Student: The target is the pectin degradation protein KdgF from Armatimonadota.

Target sequence: MDATLFRWNEVAEDNPIPLLTRRTVKGERMMAARVRLEPGCVVAEHRHESEQIAVVLSGHVRWGLGEKGTPGFRYQEMRGGEVMVLPSNFPHSLEVYEAAEIIDFLTPIGPMGVDSQKS

Starting nanobody: QVQLQESGGGLVQAGGSLRLSCAASGRTSYISLYAWFRQTPGKEREFVAAILLKNNKPLYADSVKGRLTISRGNAKNTVSLQMNVLKPDDTAVYYCAALVRDEDDAFHYWGQGTQVTVSS

Modelled complex:
Amino acid sequence: MDATLFRWNEVAEDNPIPLLTRRTVKGERMMAARVRLEPGCVVAEHRHESEQIAVVLSGHVRWGLGEKGTPGFRYQEMRGGEVMVLPSNFPHSLEVYEAAEIIDFLTPIGPMGVDSQKS
Amino acid sequence: QVQLQESGGGLVQAGGSLRLSCAASGRTSYISLYAWFRQTPGKEREFVAAILLKNNKPLYADSVKGRLTISRGNAKNTVSLQMNVLKPDDTAVYYCAALVRDEDDAFHYWGQGTQVTVSS
């Protein structure tokens, strides 16, 4: 596989849930997803095999961290310039307070929480 | 457990107006927002507008500000999109969406879409 240039504005968008648009770039072992989220967007509690690093470029969001109803559960707010590491199979959720842009890195390549939301 | 049905699409000449409506049925008590999206063939679905039910706050894509207005409909569990000064670029299938929150769960629903065609 050769090195390949992607430009974000040329990567196709999808809308897996209301108020969230996503552009995804996939390598062999890892992927980057740039998501734009509007206020009121909710990604309900989920978990996935991939470790995730979420880089908040701008906005204001609140993570739910851990399994709700357990002693280890907590909320964590994030704003632009902050980074969250979500271990493999760690339960998490997200609620958007101010319009946000986030780049999520996942390894290995796999479904994101937005791909498993109830409908 | 929520079904969304759009209506009001059709053919209109440029400069004209249409009013789209979306009716929600089923377990509607916990709908927290409605949204409109649109999609043209060969392109990805585009956010148009949303309304938060807590405070009726509207949100708009920059491309539609001043021409399109989202509001709660007169009938229970409905949302409308008033579309004014329509342009050929507004031609698309328009989808209604809803977010339902129930304690720790969130559910995301889409309608089947309604075609809007704006002729020059």
């Amino acid at each position: 596989m050769d090195a390949t240039l992607f430009r974000w504005n040329e990567v196709a968008e999808d809308n897996p849930i209301p108020l969230l648009t996503r552009r995804t770039v996939k390598g062999e072992r890892m992927m980057a997803a740039r998501v734009r989220l509007e206020p009121g967007c909710v990604v309900a509690e989920h978990r996935h095999e991939s470790e995730q690093i979420a880089v908040v470029l701008s906005g204001h969001v609140r993570w739910g961290l851990g399994e709700k109803g357990t002693p280890g559960f907590r909320y964590q707010e994030m704003r632009g310039g902050e980074v969250m590491v979500l271990p493999s199979n760690f339960p998490h959720s997200l609620e958007v307070y101010e319009a946000a842009e986030i780049i999520d890195f996942l390894t290995p390549i796999g479904p994101m929480g937005v791909d498993s939301q109830k409908s | 457990q929520v079904q969304l049905q759009e209506s009001g699409g059709g053919l209109v000449q440029a400069g004209g107006s249409l009013r789209l409506s979306c009716a929600a049925s089923g377990r509607t008590s916990y709908i927290s927002l409605y949204a409109w999206f649109r999609q043209t063939p060969g392109k990805e679905r585009e956010f148009v507008a949303a309304i938060l039910l807590k405070n009726n706050k509207p949100l708009y894509a920059d491309s539609v500000k001043g021409r399109l207005t989202i509001s709660r409909g007169n009938a229970k569990n409905t949302v409308s999109l008033q579309m004014n000064v329509l342009k050929p670029d507004d031609t698309a299938v328009y989808y209604c969406a809803a977010l339902v929150r129930d304690e720790d769960d969130a559910f995301h629903y889409w309608g089947q879409g309604t075609q809007v065609t704006v002729s020059s």

Tutor: Every structure, and every gain or loss we discuss, is a computational estimate rather than a measurement.

Student: Numbering each chain sequentially, would you expect changing the binder's L to G at position 33, L to Y at 52 and D to L at 105 to help it engage the target?

Tutor: No, I expect weaker engagement. No reliable pose emerges, perhaps because glycine cannot replace L33's packing on target L19, and leucine cannot keep D105's salt bridge to target K118. The starting design remains the current lead.

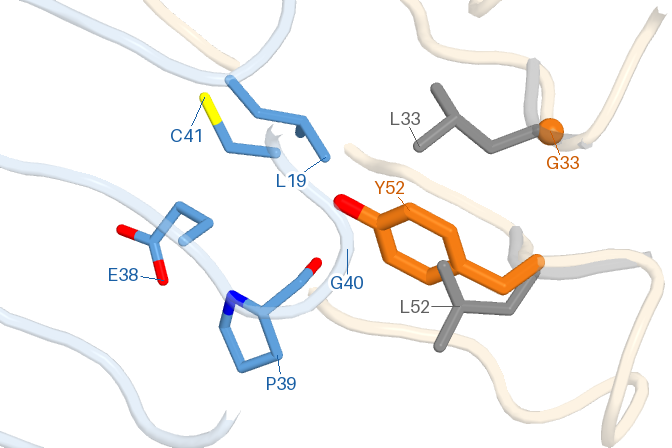
L to Y at 52 and L to G at 33, overlaid on the earlier pose, with old side chains gray, new ones orange, and target residues including L19 and P39 blue. The close-ups each come from a single predicted structure, whose polar contacts are dashed; some don't hold up in repeat predictions, and the text doesn't count them.

Student: Does L to V at positions 52 and 59, with Y to R at 109, improve or worsen binding?

Tutor: It worsens predicted binding, leaving the placement uncertain. Both leucines only graze target P39, so shorter valines may fall out of reach, and the ring resting on target S119 is gone.

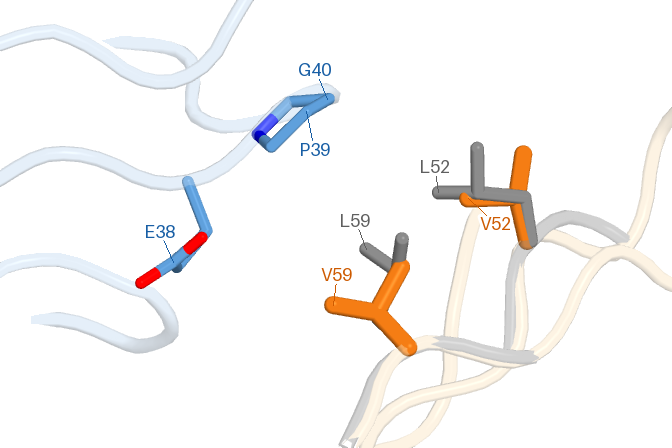
L to V at 52 and 59, overlaid near target E38, P39 and G40.

Student: Are K to R at position 57, L to V at 59 and H to Y at 108 likely to hurt?

Tutor: No, they are predicted to help, and this mutant becomes the current lead. The binder shifts: R57 forms a salt bridge with target E38, and V59 packs against target L19. Y108 keeps histidine's contacts with target I17, P18 and Q117 and its hydrogen bond to the V42 backbone, adding packing on V42 while losing a backbone bond to K118. Any of the three changes could contribute.

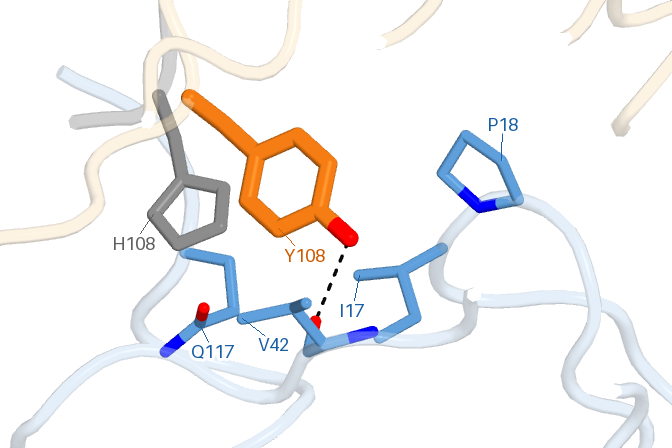
H to Y at 108 in the new pose, among target I17, P18, V42 and Q117.

Student: Do S to F at position 29, Y to M at 34 and K to D at 54 improve recognition?

Tutor: Yes, modelled recognition improves, and all three carry forward. None makes steady target contact before or after, and small rearrangements elsewhere don't clearly explain the gain.

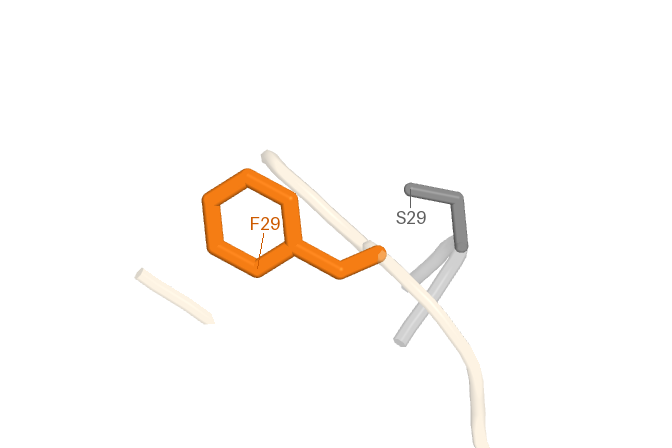
S to F at 29, with no target residue nearby.

Student: Would you expect N to E at position 55 and P to T at 58 to help?

Tutor: Yes, they are predicted to help, and both join the current lead. Neither position touches the target steadily, but binder L52 regains packing on target L19, so the effect may come through the shape of their loop, CDR2.

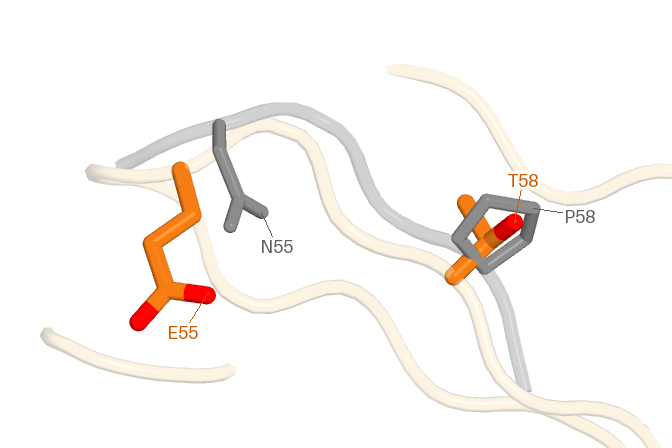
N to E at 55 and P to T at 58, with no target residue nearby.

Student: Is binding better or worse with S to D at position 32, N to D at 56 and E to D at 103?

Tutor: Much worse in the prediction, with no dependable pose. None of these had a steady target partner, so contacts leave this unexplained.

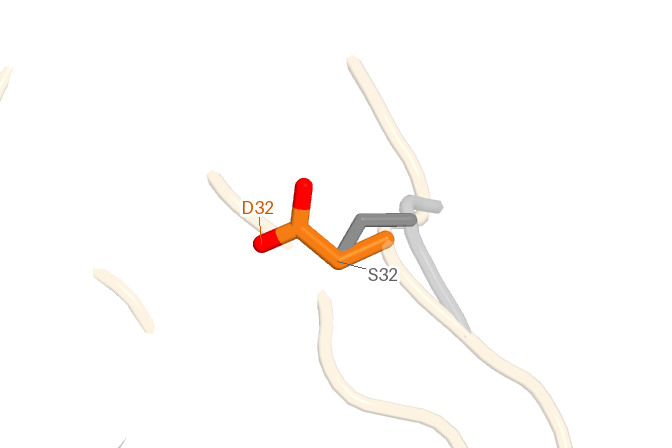
S to D at 32, overlaid on the earlier pose, with no target residue nearby.

Student: Are L to D at position 52 and R to I at 101 likely to hurt?

Tutor: Yes, the predicted loss is large. Aspartate gives up leucine's hydrophobic contact with target L19, and uncharged isoleucine loses the salt bridge to target E95. Neither finds a new partner.

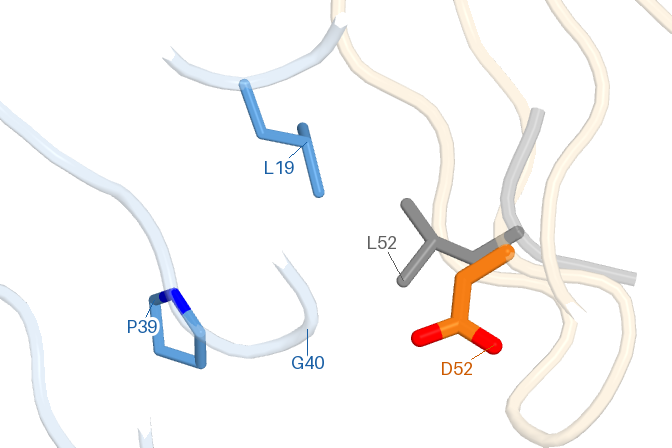
L to D at 52, near target L19, P39 and G40.

Student: Do A to L at position 50, V to M at 59 and D to W at 105 improve recognition?

Tutor: No, computed recognition falls sharply, although L50 and M59 pack against target L19 and W105 against target E45 and K68. Binder F47 loses target P18 and binder L52 loses target L19, so the added bulk may displace better packing.

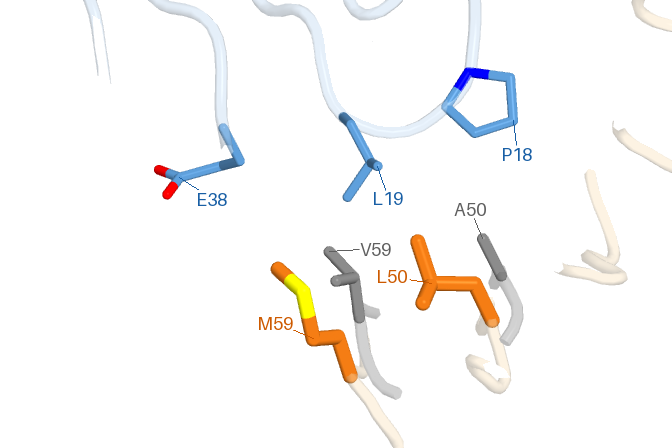
V to M at 59 and A to L at 50, near target P18, L19 and E38.

Student: Would L to M at position 99, A to S at 106 and Y to L at 108 help engagement?

Tutor: No, they are expected to hinder it greatly, and no convincing complex forms. All three positions adjoin target V42, and leucine's side chain cannot supply tyrosine's hydrogen bond to that backbone, which may be part of the cost.

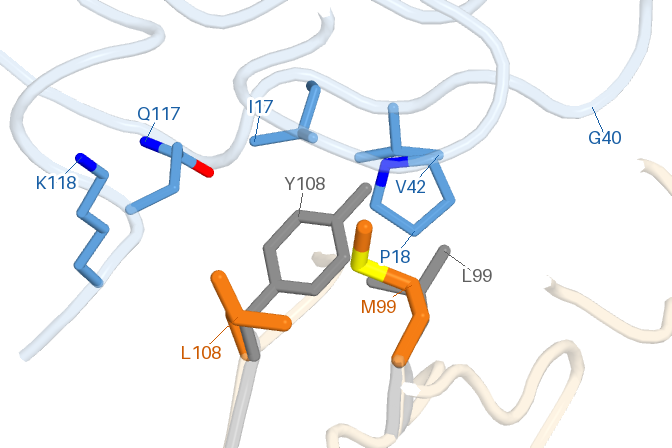
Y to L at 108 and L to M at 99, overlaid near target P18, V42 and Q117.

Student: Do L to Y at position 33, D to G at 104 and Y to D at 108 improve or worsen binding?

Tutor: They greatly worsen predicted binding, and the pose is unresolved. Binder L33 and Y108 both rest on target P18, which plausibly suits neither extra bulk nor a charge. Glycine might also loosen the backbone that bonds to target K68.

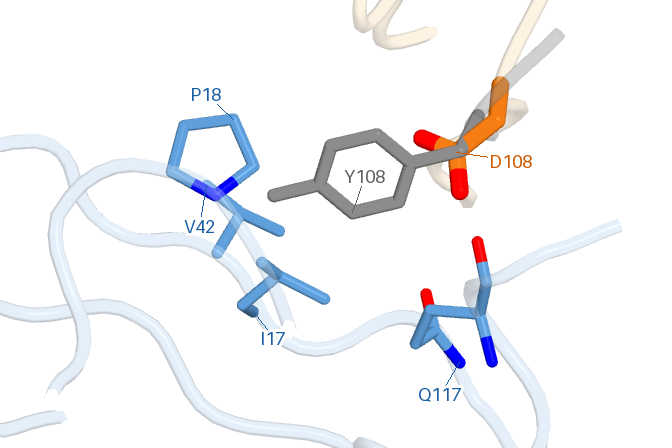
Y to D at 108, with target I17, P18, V42 and Q117.

Student: Are A to L at position 106 and Y to H at 108 likely to hurt?

Tutor: Yes, badly, according to the prediction, which finds no firm placement. A106 just brushes target V42 and A44, so leucine may crowd them. Histidine supports a pose in the starting design, so I wouldn't blame it alone.

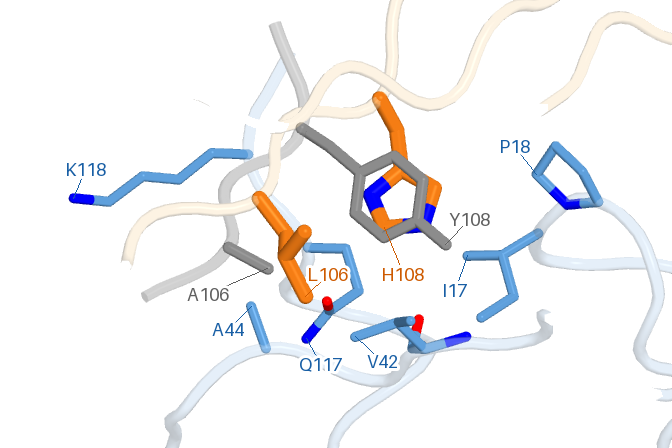
Y to H at 108 and A to L at 106, near target P18, V42 and A44.

Student: Do A to P at position 35, A to R at 50 and L to K at 52 confer better recognition?

Tutor: No, predicted recognition is far poorer, without a trustworthy pose. These positions face the target's nonpolar P18 and L19, probably a poor home for long charged side chains, and proline may distort the binder's strand.

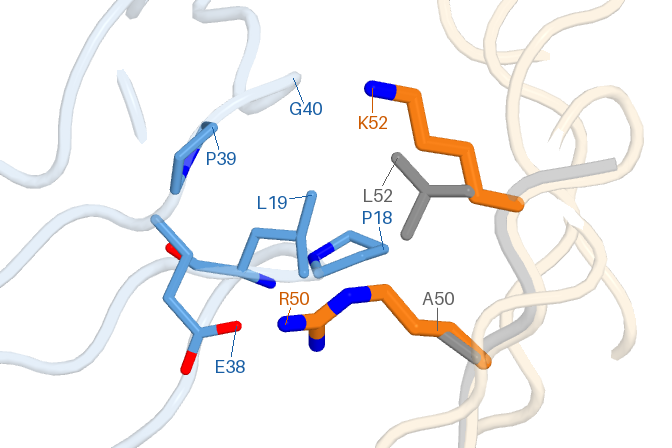
L to K at 52 and A to R at 50, overlaid near target P18, L19 and E38.

Student: Would you expect S to D at position 32, N to D at 56 and F to E at 107 to help?

Tutor: Yes, predicted engagement improves, making this the current lead. The aspartates make no steady contact, and E107 only skims target A44, where phenylalanine had no lasting partner. The same aspartates fare badly alongside E to D at 103, so the third change seems to make the difference, though contacts don't show why.

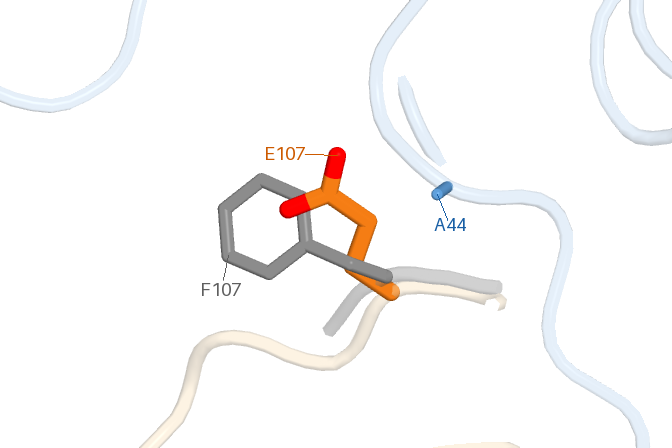
F to E at 107, beside target A44.

Student: Is binding better or worse with L to I at position 99, R to K at 101 and D to Y at 105?

Tutor: Far worse, as modelled. I99 still packs against target V42, and K101 still pairs with target E95. Tyrosine, however, loses the salt bridge D105 now makes with target K68, a plausible cause, and binder R45 also leaves target K118.

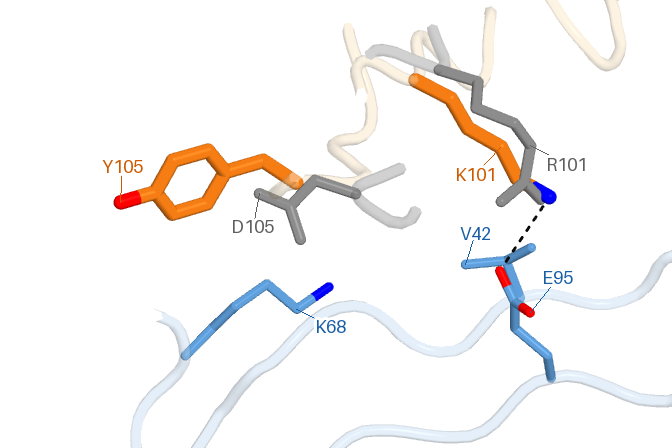
R to K at 101 and D to Y at 105, with target V42, K68 and E95.

Student: Are L to I at position 52, T to K at 58 and V to L at 59 likely to hurt?

Tutor: Yes, a large loss is predicted, even though I52 and L59 still meet target L19 and K58 has no steady partner. The cause may lie elsewhere: binder E44 approaches the like-charged target D14, and binder R45 loses target K118.

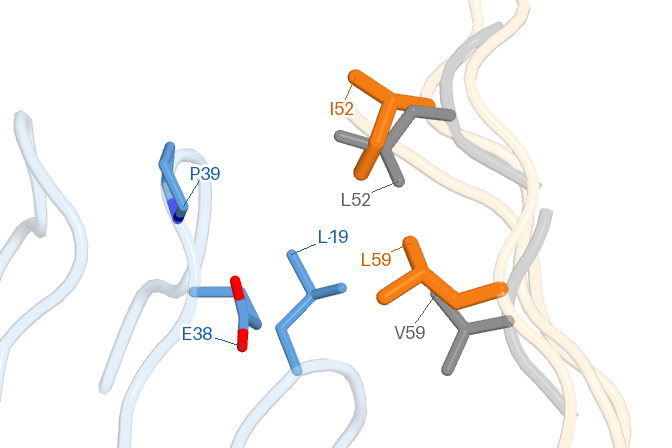
L to I at 52 and V to L at 59, near target L19, E38 and P39.

Student: Do L to M at position 33, L to I at 99 and Y to H at 108 improve recognition?

Tutor: No, computed recognition drops steeply, and no pose is credible. These modest changes together disturb the residues holding target P18 and V42, suggesting that exact shape matters there.

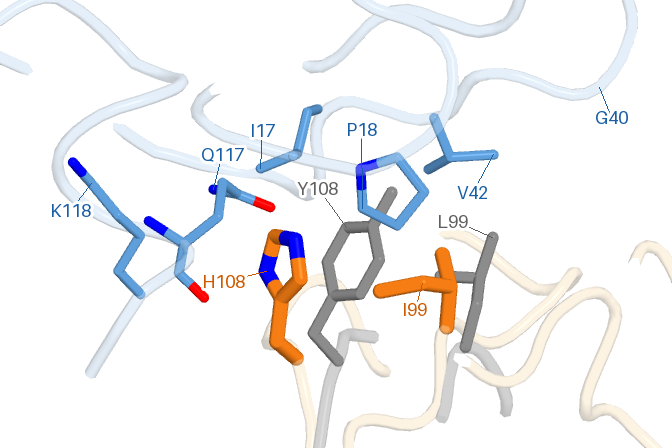
Y to H at 108 and L to I at 99, overlaid near target I17, P18 and V42.

Student: Would L to M at position 33, D to R at 105 and Y to F at 108 help engagement?

Tutor: No, I expect much weaker engagement, with no settled pose. Arginine may repel target K68, phenylalanine lacks a hydroxyl to offer the target's V42 backbone, and methionine may fit target P18 differently.

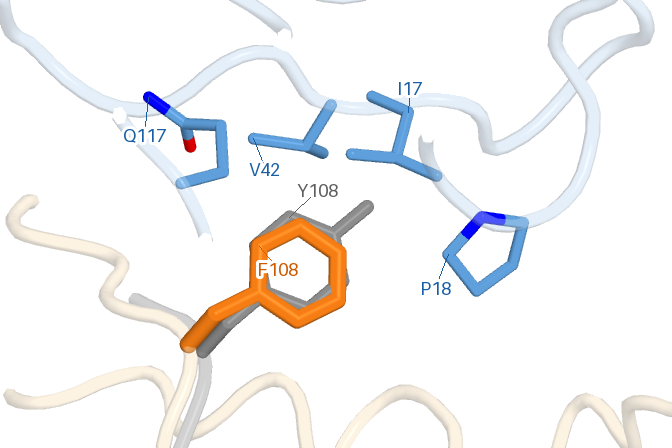
Y to F at 108, with target I17, P18, V42 and Q117.

Student: Do L to W at position 52 and D to Y at 104 improve or worsen binding?

Tutor: They worsen predicted binding severely. W52 retains packing on target L19, and Y104 makes a backbone hydrogen bond to target K68, which aspartate only grazed. The contacts don't account for this loss.

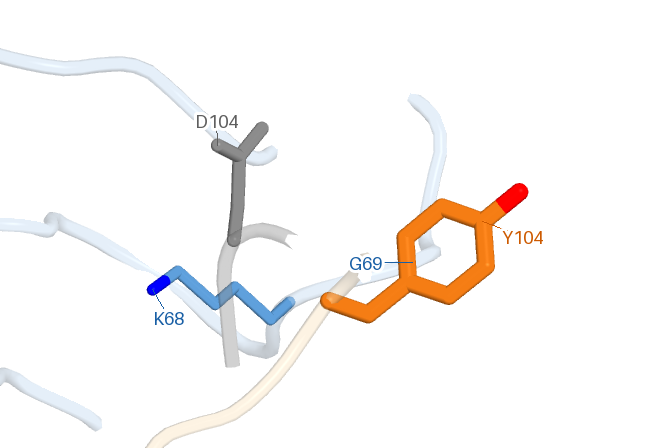
D to Y at 104 in the new pose, beside target K68 and G69.

Student: Are D to L at position 105, A to I at 106 and Y to R at 108 likely to hurt?

Tutor: Yes, the predicted damage is large, and the placement is unreliable. The mutant removes the charge pairing with target K68, adds bulk beside target A44 and puts a charge where tyrosine lay against target I17 and P18. Each could contribute.

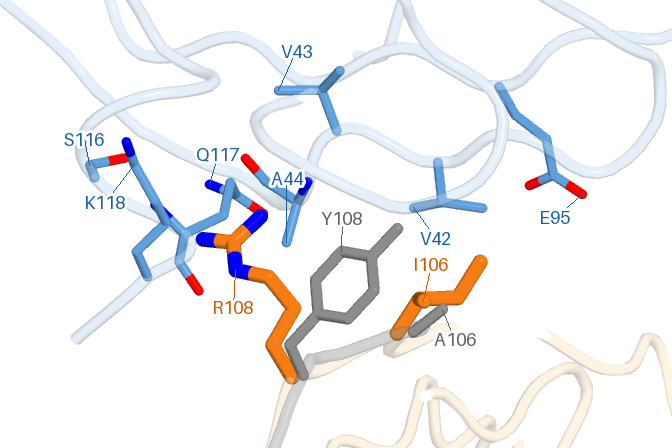
Y to R at 108 and A to I at 106, overlaid near target V42, A44 and Q117.

Student: Which design comes out best overall?

Tutor: The current lead, carrying F29, D32, M34, D54, E55, D56, R57, T58, V59, E107 and Y108. It is predicted to bind far better than the start, with a confidently modelled interface.

Its sequence: QVQLQESGGGLVQAGGSLRLSCAASGRTFYIDLMAWFRQTPGKEREFVAAILLDEDRTVYADSVKGRLTISRGNAKNTVSLQMNVLKPDDTAVYYCAALVRDEDDAEYYWGQGTQVTVSS

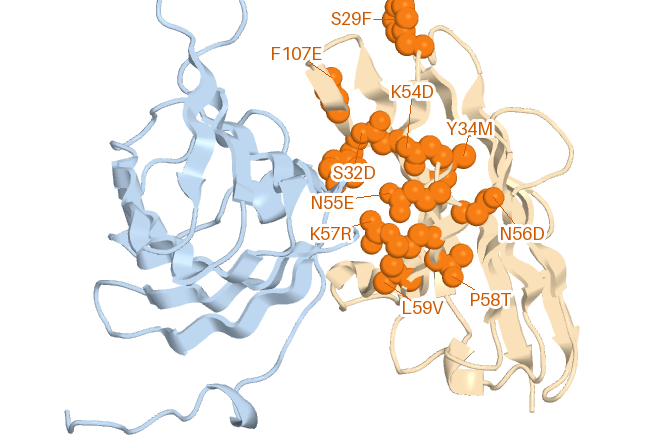
The final complex, with the target pale blue, the binder pale orange and side chains that differ from the start as orange spheres.

Student: What does this target want from a binder?

Tutor: The predictions favor close hydrophobic packing around the target's P18 and L19 loop. Binder L33, F37 and F47 cover the proline, while L52 and V59 meet the leucine. They favor tyrosine at 108, which packs against that loop and hydrogen-bonds to the backbone of target V42, with binder L99 packing alongside.

Around this core, they favor complementary charges: binder R101 with target E95, and binder D105 with target K68. Binder R57 ends up bonding to the backbone of target P39, while binder R45 and W110 rest on target K118. Several acidic residues outside the main contacts accompany gains, though acidity alone doesn't ensure one.

They disfavor charge or extra bulk facing target P18 and L19, larger residues at 106, losing either salt bridge, and replacing Y108. Even conservative swaps can accompany large losses. Since every mutant combines changes, these preferences for individual positions remain inferences.